Biochemist: The surface this nanobody covers runs across helices, strands and loops of an RNase H type-1 domain-containing protein from unclassified Candidatus Omnitrophota.

The target sequence is: MKNKRVEIYIDGGSRGNPGPAGIGVVILDERGKKIKDIAKYIGETTNNIAEYNALLYGLEEALIIRADEILINMDSELVAKQLSGDYRVKDSNIKPLFERALNMLKSFKGFEIKHIKREKNKEADKLVNKAINLASLI

The starting nanobody is: EVQLVESGGGLVQPGGSLRLSCAASGFTFFVIFMSWVRQAPGKGLEWIGRIETNGRARYNPSLQSLVTISRDNSKNTLYLQMNSLRAEDTATYYCARISQSSGGMDYWGQGTTVTVSS

In silico complex, binder last:
Amino acid sequence: MKNKRVEIYIDGGSRGNPGPAGIGVVILDERGKKIKDIAKYIGETTNNIAEYNALLYGLEEALIIRADEILINMDSELVAKQLSGDYRVKDSNIKPLFERALNMLKSFKGFEIKHIKREKNKEADKLVNKAINLASLI
Amino acid sequence: EVQLVESGGGLVQPGGSLRLSCAASGFTFFVIFMSWVRQAPGKGLEWIGRIETNGRARYNPSLQSLVTISRDNSKNTLYLQMNSLRAEDTATYYCARISQSSGGMDYWGQGTTVTVSS
Repeated sequence: MKNKRVEIYIDGGSRGNPGPAGIGVVILDERGKKIKDIAKYIGETTNNIAEYNALLYGLEEALIIRADEILINMDSELVAKQLSGDYRVKDSNIKPLFERALNMLKSFKGFEIKHIKREKNKEADKLVNKAINLASLI
Repeated sequence: EVQLVESGGGLVQPGGSLRLSCAASGFTFFVIFMSWVRQAPGKGLEWIGRIETNGRARYNPSLQSLVTISRDNSKNTLYLQMNSLRAEDTATYYCARISQSSGGMDYWGQGTTVTVSS
């Protein structure tokens, strides 16, 4: 089955900067029903790299489920403004992730990127914490 | 620096057609929603419509039959096609960028003037 339009919430974060890091992704169908979530530990890294990895995992999953159109919600102003071109990407570790994200966006028939308040991204944030907490138990 | 430069305005007879252009630079055009707004002399701003990254547009219902918004992401250019122009369509036409945060218009061009007169 094919989901024509999905809404995606992404979050990435680390405990320390750098520190243990995870990503959270929530994917909803057009009616707001959760299709999938992802909680993944990504090793030790910075907050901004974690945010970009969350974006890339969200985009990749949207392609896997064959979404035609996507709405991406993120609470990182930096990432949103780098994608819009309002902020330059200077960090050599971020630049390849940024360029890959822009290229992946071209694969969708339609997309929108929204910068949302942290209070509206709580489920994705919980997945980040879940991922980091589970990694510390093994 | 974000820049939006409208062009293509001028004098046109009633019933005529006109295509306006908006050249965009200083930002990643293909990821951003865009809009057109006009202001008739001595009047307030009137929203014409907006266009999504994929070219899907939504219009002010009162203008929907008269206008078509399009974009060419490879040229960083936004277009406004106007048909069956009337004297009341005389205005300065602005392109504007839509904010990813607020949904409002955060950057505006300087405008291009269209005069519909015999």

How do they meet?

Structural biologist: Every structure and outcome here is a computed prediction, with nothing measured experimentally. Numbering runs sequentially along each chain, without an antibody scheme. CDR1 lies over target residues 83 to 85 and reaches Leu102, Lys106 and Phe111. CDR2 meets the target's Glu69 and residues 109 to 111, while CDR3 meets its Asp86, Ile113 and His115. Each design is built on the best so far, the incumbent, and compared with it.

Biochemist: What does phenylalanine 27 to histidine do in CDR1?

Structural biologist: The predicted effect is neutral, so the start remains the incumbent. Phe27 only grazes the target's Ser84, Gly85 and Asp86, and histidine grazes just Ser84. The binder's Thr28 gains contact with target Leu102, to no evident benefit.

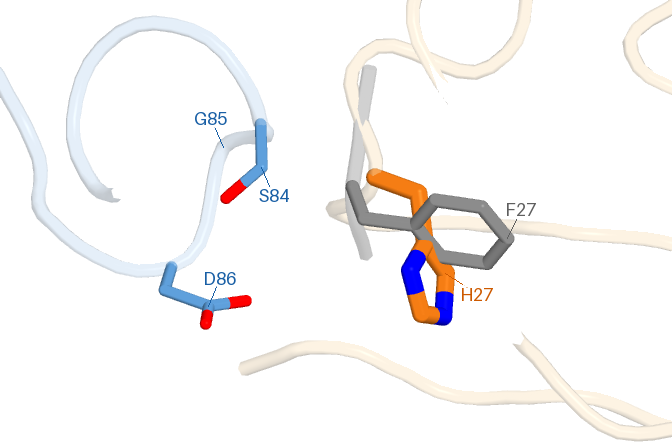
Phenylalanine 27 to histidine, with the old side chain gray, the new one orange, and target Ser84, Gly85 and Asp86 blue. Here and below, any dashes link polar atoms that lie close in one sampled model; a bond that most other predictions lack is treated as absent in the text.

Biochemist: And valine 31 to leucine?

Structural biologist: That has a strongly negative predicted effect. Val31 in CDR1 rests against target Phe111, whereas the leucine design has no reliable placement. Its longer, differently branched side chain may not fit there.

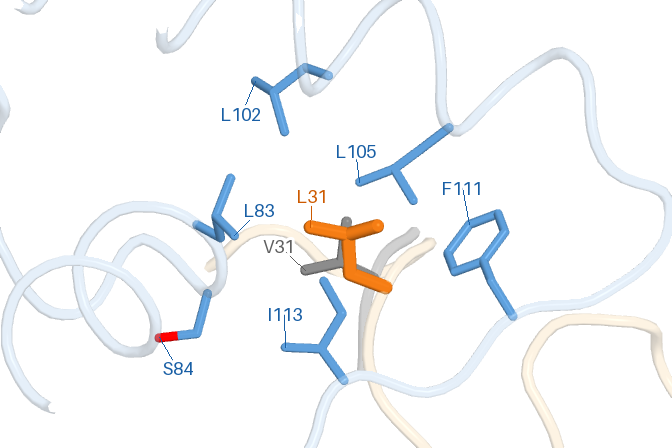
Valine 31 to leucine, with target Leu83, Ser84, Leu102 and Phe111.

Biochemist: How about threonine 28 to histidine with phenylalanine 33 to asparagine?

Structural biologist: Together these CDR1 substitutions are predicted to be neutral. Thr28 hydrogen-bonds to the target backbone at Leu83, Ser84 and Gly85. Histidine keeps most of that bonding and adds packing against target Gly85 and Phe98. However, Asn33 largely gives up the ring's contact with target Glu112, and the binder's Thr53 and Gln100 lose packing. Gains and losses may cancel.

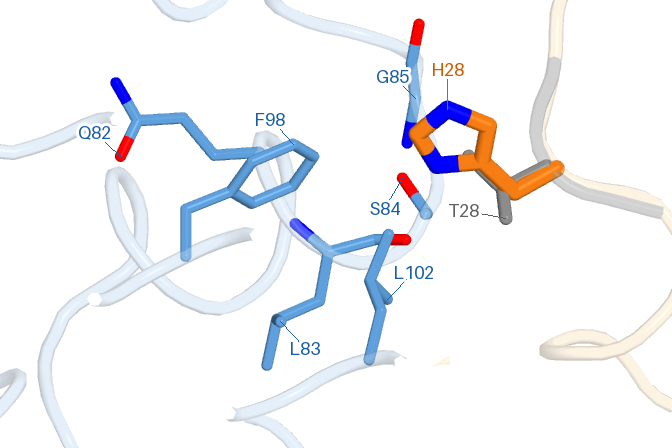
Threonine 28 to histidine, with target Leu83, Ser84, Gly85 and Phe98.

Biochemist: What about isoleucine 32 to threonine plus threonine 53 to isoleucine?

Structural biologist: The predicted effect is strongly negative. In the incumbent, Ile32 leans on target Ser84, and Thr53 in CDR2 packs against target Phe111 and hydrogen-bonds to its backbone. Isoleucine has no hydroxyl to offer that backbone, but with two substitutions and no dependable complex, the cause stays open.

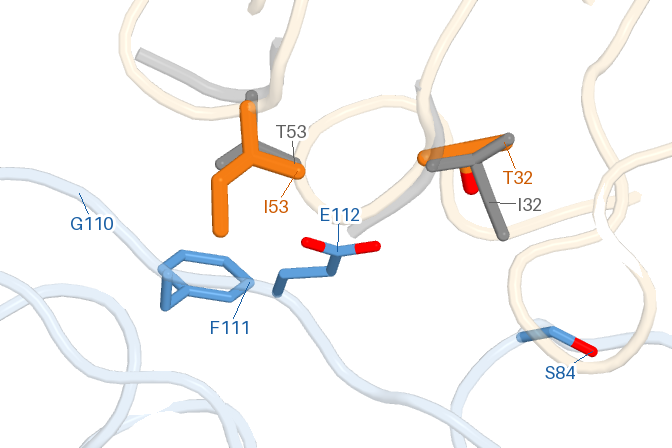
Isoleucine 32 to threonine and threonine 53 to isoleucine, laid onto the incumbent's pose, with target Ser84 and Phe111.

Biochemist: And threonine 53 to asparagine with glutamine 100 to methionine?

Structural biologist: The predicted effect is positive, and this design becomes the incumbent. Asn53 preserves threonine's contacts with target Phe111. In CDR3, Met100 keeps glutamine's packing against target Ile113 and the backbone hydrogen bond with His115, then adds Ala80 and Ser84. A flexible, nonpolar chain plausibly fills this patch better, though neither substitution is tested alone.

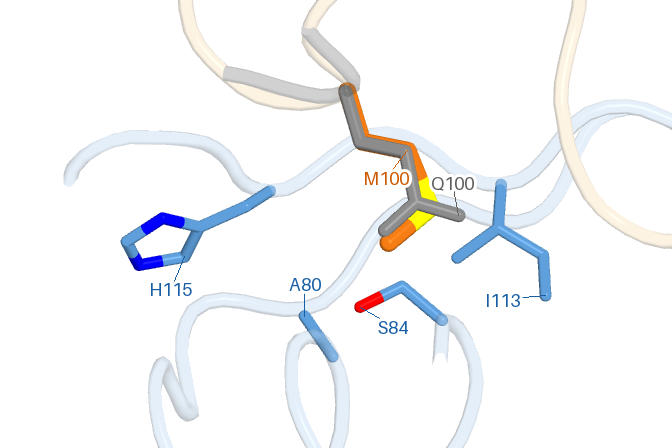
Glutamine 100 to methionine, with target Ala80, Ser84, Ile113 and His115.

Biochemist: What comes of phenylalanine 27 to tyrosine with methionine 100 to leucine?

Structural biologist: Essentially no change is predicted. Tyr27 skims the same target residues as phenylalanine. Leu100 loses target Ser84 but retains Ala80, Ile113 and the backbone bond with His115.

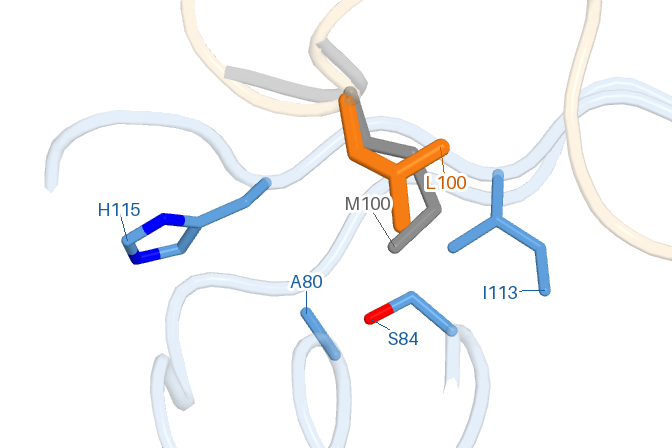
Methionine 100 to leucine, with target Ala80, Ser84, Ile113 and His115.

Biochemist: And methionine 100 to leucine by itself?

Structural biologist: The predicted effect is again neutral, so Met100 stays. Leucine makes the same contacts as in the paired design, which suggests that methionine's extra reach to target Ser84 is dispensable.

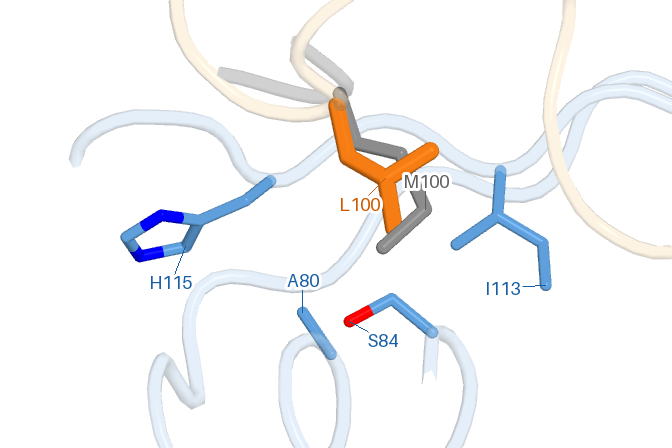
Methionine 100 to leucine, beside target Ala80, Ser84, Ile113 and His115.

Biochemist: What does glutamate 52 to arginine do in CDR2?

Structural biologist: Its predicted effect is positive, and Arg52 joins Asn53 and Met100 in the incumbent. Glutamate has no persistent partner, while arginine forms a salt bridge with target Glu112. Replacing a negative charge with a positive one near that acid apparently outweighs approaching the target's positive Arg5.

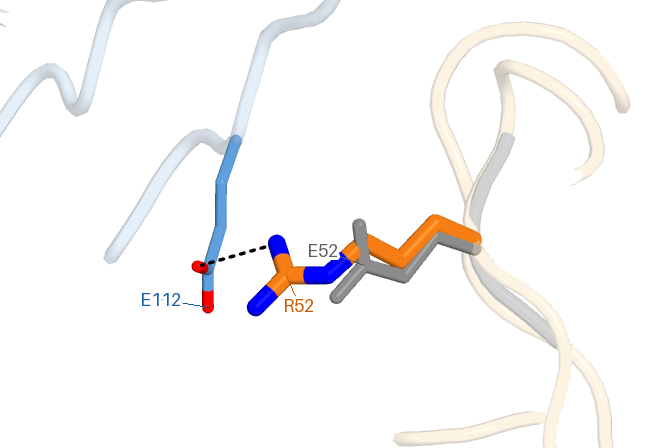
Glutamate 52 to arginine, with target Glu112.

Biochemist: How about phenylalanine 33 to serine with arginine 56 to serine?

Structural biologist: The prediction is strongly negative. Phe33 lies against target Glu112, and Arg56 in CDR2 forms a salt bridge with target Glu69. Neither serine holds a contact, probably because both are too short. I can't separate the two losses.

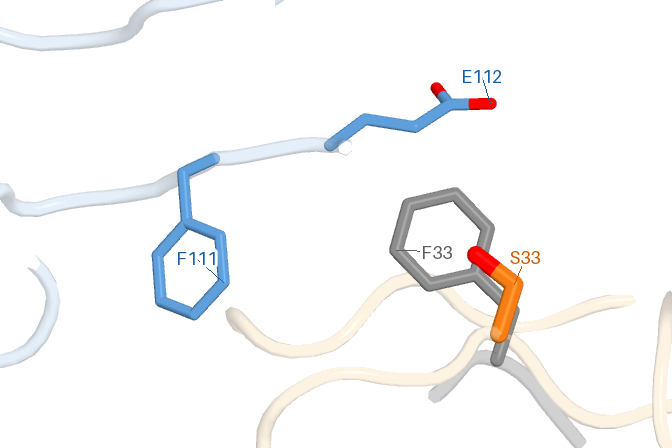
Phenylalanine 33 to serine, with target Phe111 and Glu112.

Biochemist: And phenylalanine 27 to asparagine?

Structural biologist: A large negative effect is predicted, and the nanobody's placement becomes uncertain. Phe27's faint target contacts don't explain that. Since histidine and tyrosine are tolerated, an aromatic ring here may support the shape of CDR1.

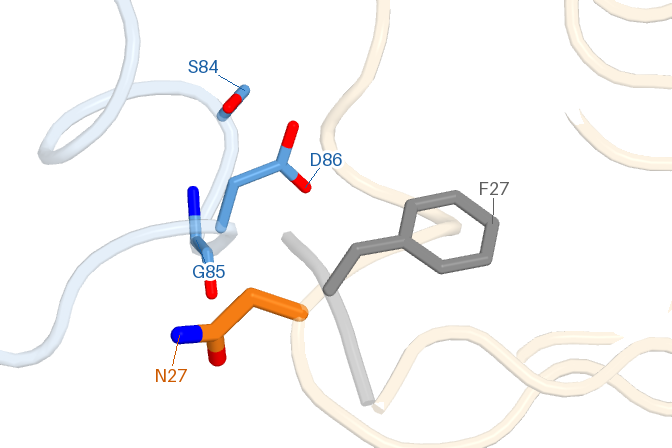
Phenylalanine 27 to asparagine, laid onto the incumbent's pose, with target Ser84, Gly85 and Asp86.

Biochemist: What about asparagine 53 to tryptophan with methionine 100 to valine?

Structural biologist: This pair's predicted effect is also strongly negative, with no trustworthy complex to inspect. Tryptophan may be too bulky where Asn53 bonds to the backbone of target Phe111, or valine too short to span target Ala80 and Ile113 as Met100 does.

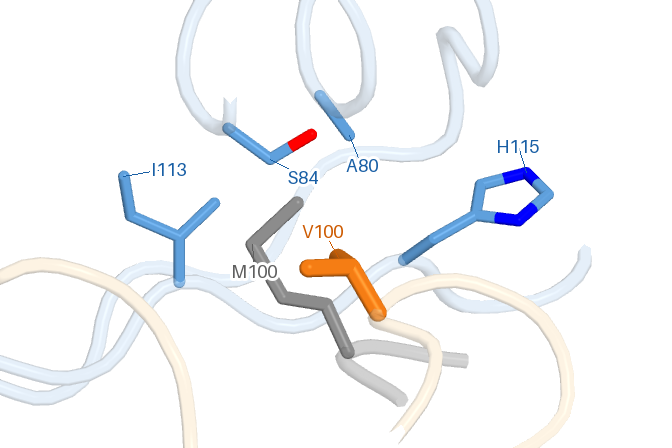
Methionine 100 to valine, with target Ala80, Ser84, Ile113 and His115.

Biochemist: And isoleucine 32 to alanine with phenylalanine 33 to lysine?

Structural biologist: The predicted effect is sharply negative. Lys33 keeps the packing against target Glu112 and adds a salt bridge to it, but Ala32 loses isoleucine's contact with target Ser84. The missing bulk at 32 or the missing ring at 33 could be responsible. A new salt bridge doesn't guarantee a better design.

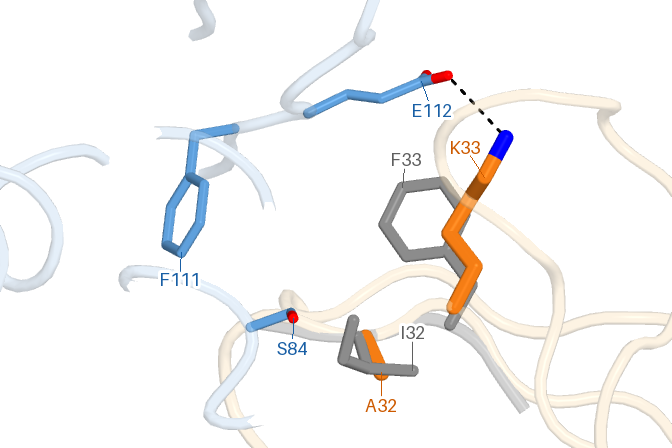
Isoleucine 32 to alanine and phenylalanine 33 to lysine, with target Ser84, Phe111 and Glu112.

Biochemist: What happens with arginine 52 to leucine and serine 101 to tyrosine?

Structural biologist: They have a large negative predicted effect. Leu52 loses the salt bridge to target Glu112. In CDR3, Tyr101 trades serine's hydrogen bond to target His115 for packing against His115 and Lys81, plus a bond to the Lys81 backbone. Those gains seem not to cover the losses.

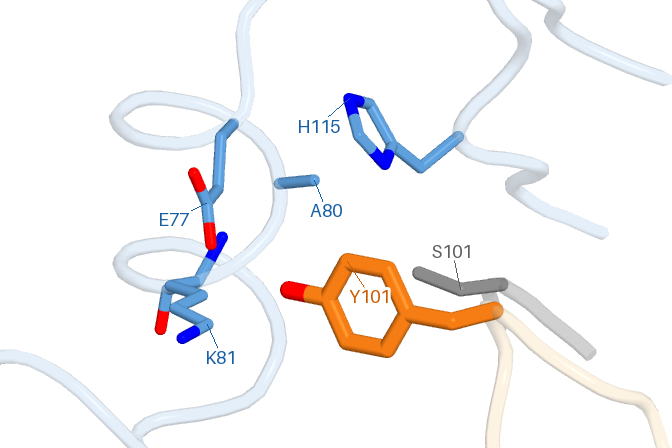
Serine 101 to tyrosine, with target Glu77, Ala80, Lys81 and His115.

Biochemist: And asparagine 54 to valine in CDR2?

Structural biologist: Here the predicted effect is negative. Asn54 sits against target Gly110 and hydrogen-bonds to the backbone of Lys109. Valine touches both, but its side chain cannot make that bond, which is the likely cost. The binder's Val31 also loses contact with target Phe111.

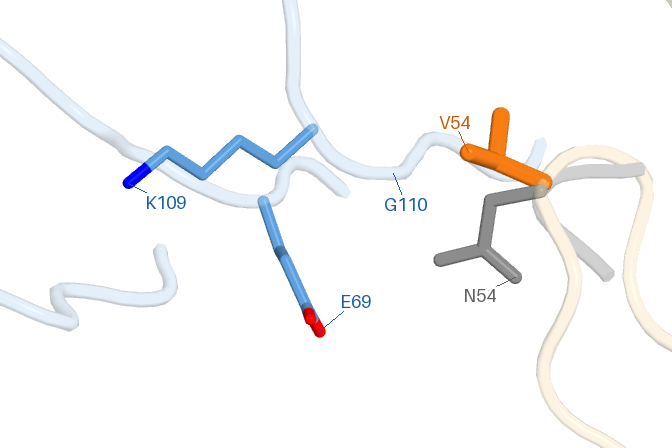
Asparagine 54 to valine, with target Glu69, Lys109 and Gly110.

Biochemist: How about arginine 52 to serine with arginine 56 to tyrosine?

Structural biologist: A negative effect is predicted. The salt bridges to target Glu112 and Glu69 both disappear, and neither replacement finds a lasting partner, although the binder's Asn54 gains packing against target Lys109. That suggests these acids favor positive charge in CDR2.

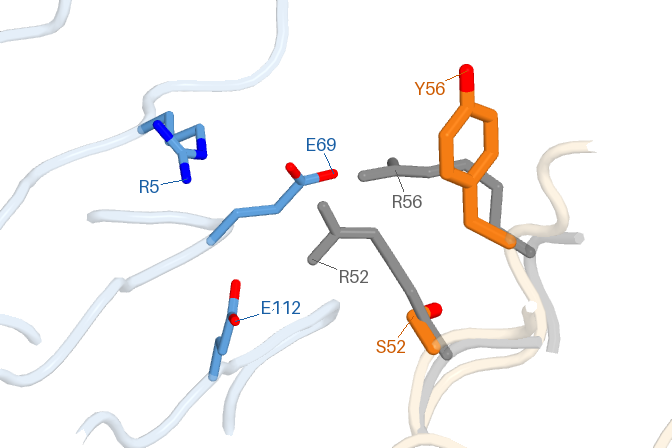
Arginine 52 to serine and arginine 56 to tyrosine, with target Arg5, Glu69 and Glu112.

Biochemist: And threonine 28 to asparagine with isoleucine 32 to methionine?

Structural biologist: The predicted effect is positive, so both enter the incumbent. Asn28 keeps the hydrogen bond to target Leu83 and the backbone pairing and packing with Ser84. It drops threonine's other bonds to target Ser84 and Gly85, but now presses against Gly85. Met32 touches target Ser84 as isoleucine does, and the binder's Val31 shifts from target Phe111 to Ser84. CDR1 may fit more snugly, but neither substitution can take the credit alone.

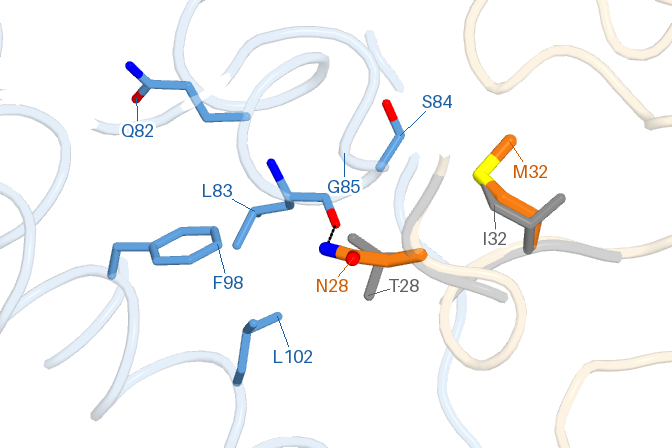
Threonine 28 to asparagine and isoleucine 32 to methionine, with target Leu83, Ser84 and Gly85.

Biochemist: What does glycine 26 to tyrosine do?

Structural biologist: Its predicted effect is neutral, and Gly26 stays. Either residue at this CDR1 position merely brushes target Gly85, so the ring finds nothing new to hold.

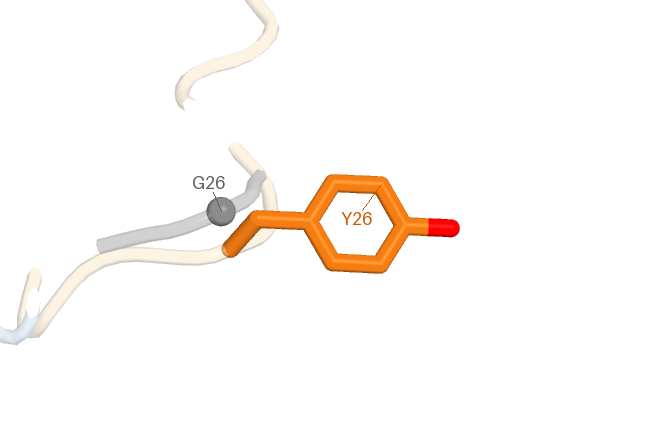
Glycine 26 to tyrosine, with no target residue close enough to draw.

Biochemist: Which design is best overall?

Structural biologist: The one carrying Asn28, Met32, Arg52, Asn53 and Met100. Against the start, the predicted effect is strongly positive, and the interface is modelled with confidence.

Its sequence is: EVQLVESGGGLVQPGGSLRLSCAASGFNFFVMFMSWVRQAPGKGLEWIGRIRNNGRARYNPSLQSLVTISRDNSKNTLYLQMNSLRAEDTATYYCARISMSSGGMDYWGQGTTVTVSS

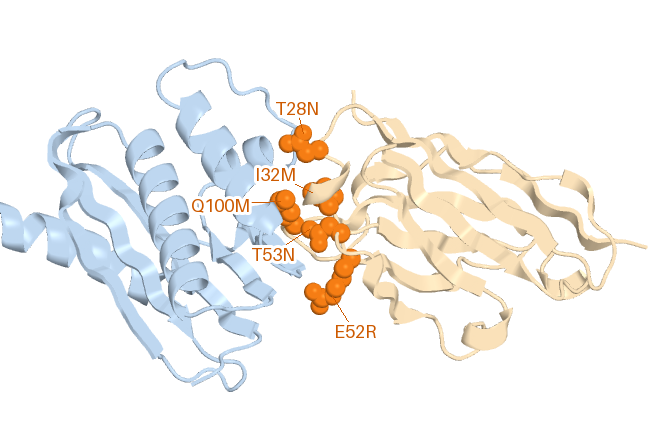
The whole final complex, with the target pale blue, the binder pale orange, and side chains that differ from the start as orange spheres.

Biochemist: So what does this target want from a binder?

Structural biologist: The predictions favor hydrogen bonds to its exposed backbone, with nonpolar packing alongside. The binder's Asn28, Asn53 and Asn54 supply compact polar side chains for target Leu83, Phe111 and Lys109, respectively. In CDR1, Val31 and Met32 cover target Ser84, and Phe33 covers Glu112. Phe30, which is never varied, lies against target Leu102, Lys106 and Phe111.

In CDR3, methionine or leucine at 100 suits target Ala80 and Ile113, while Arg97 pairs with target Asp86 and Ser101 with His115. Arginines at binder positions 52 and 56 are favored near target Glu112 and Glu69, although the Arg52 salt bridge is not among the final model's contacts, so that pairing is less certain.

The predictions argue against leucine at binder position 31, valine at 54, and asparagine in place of a ring at 27. On the weaker evidence of paired substitutions, they also disfavor small residues at 32, bulky nonpolar ones at 53, and removing the CDR2 arginines.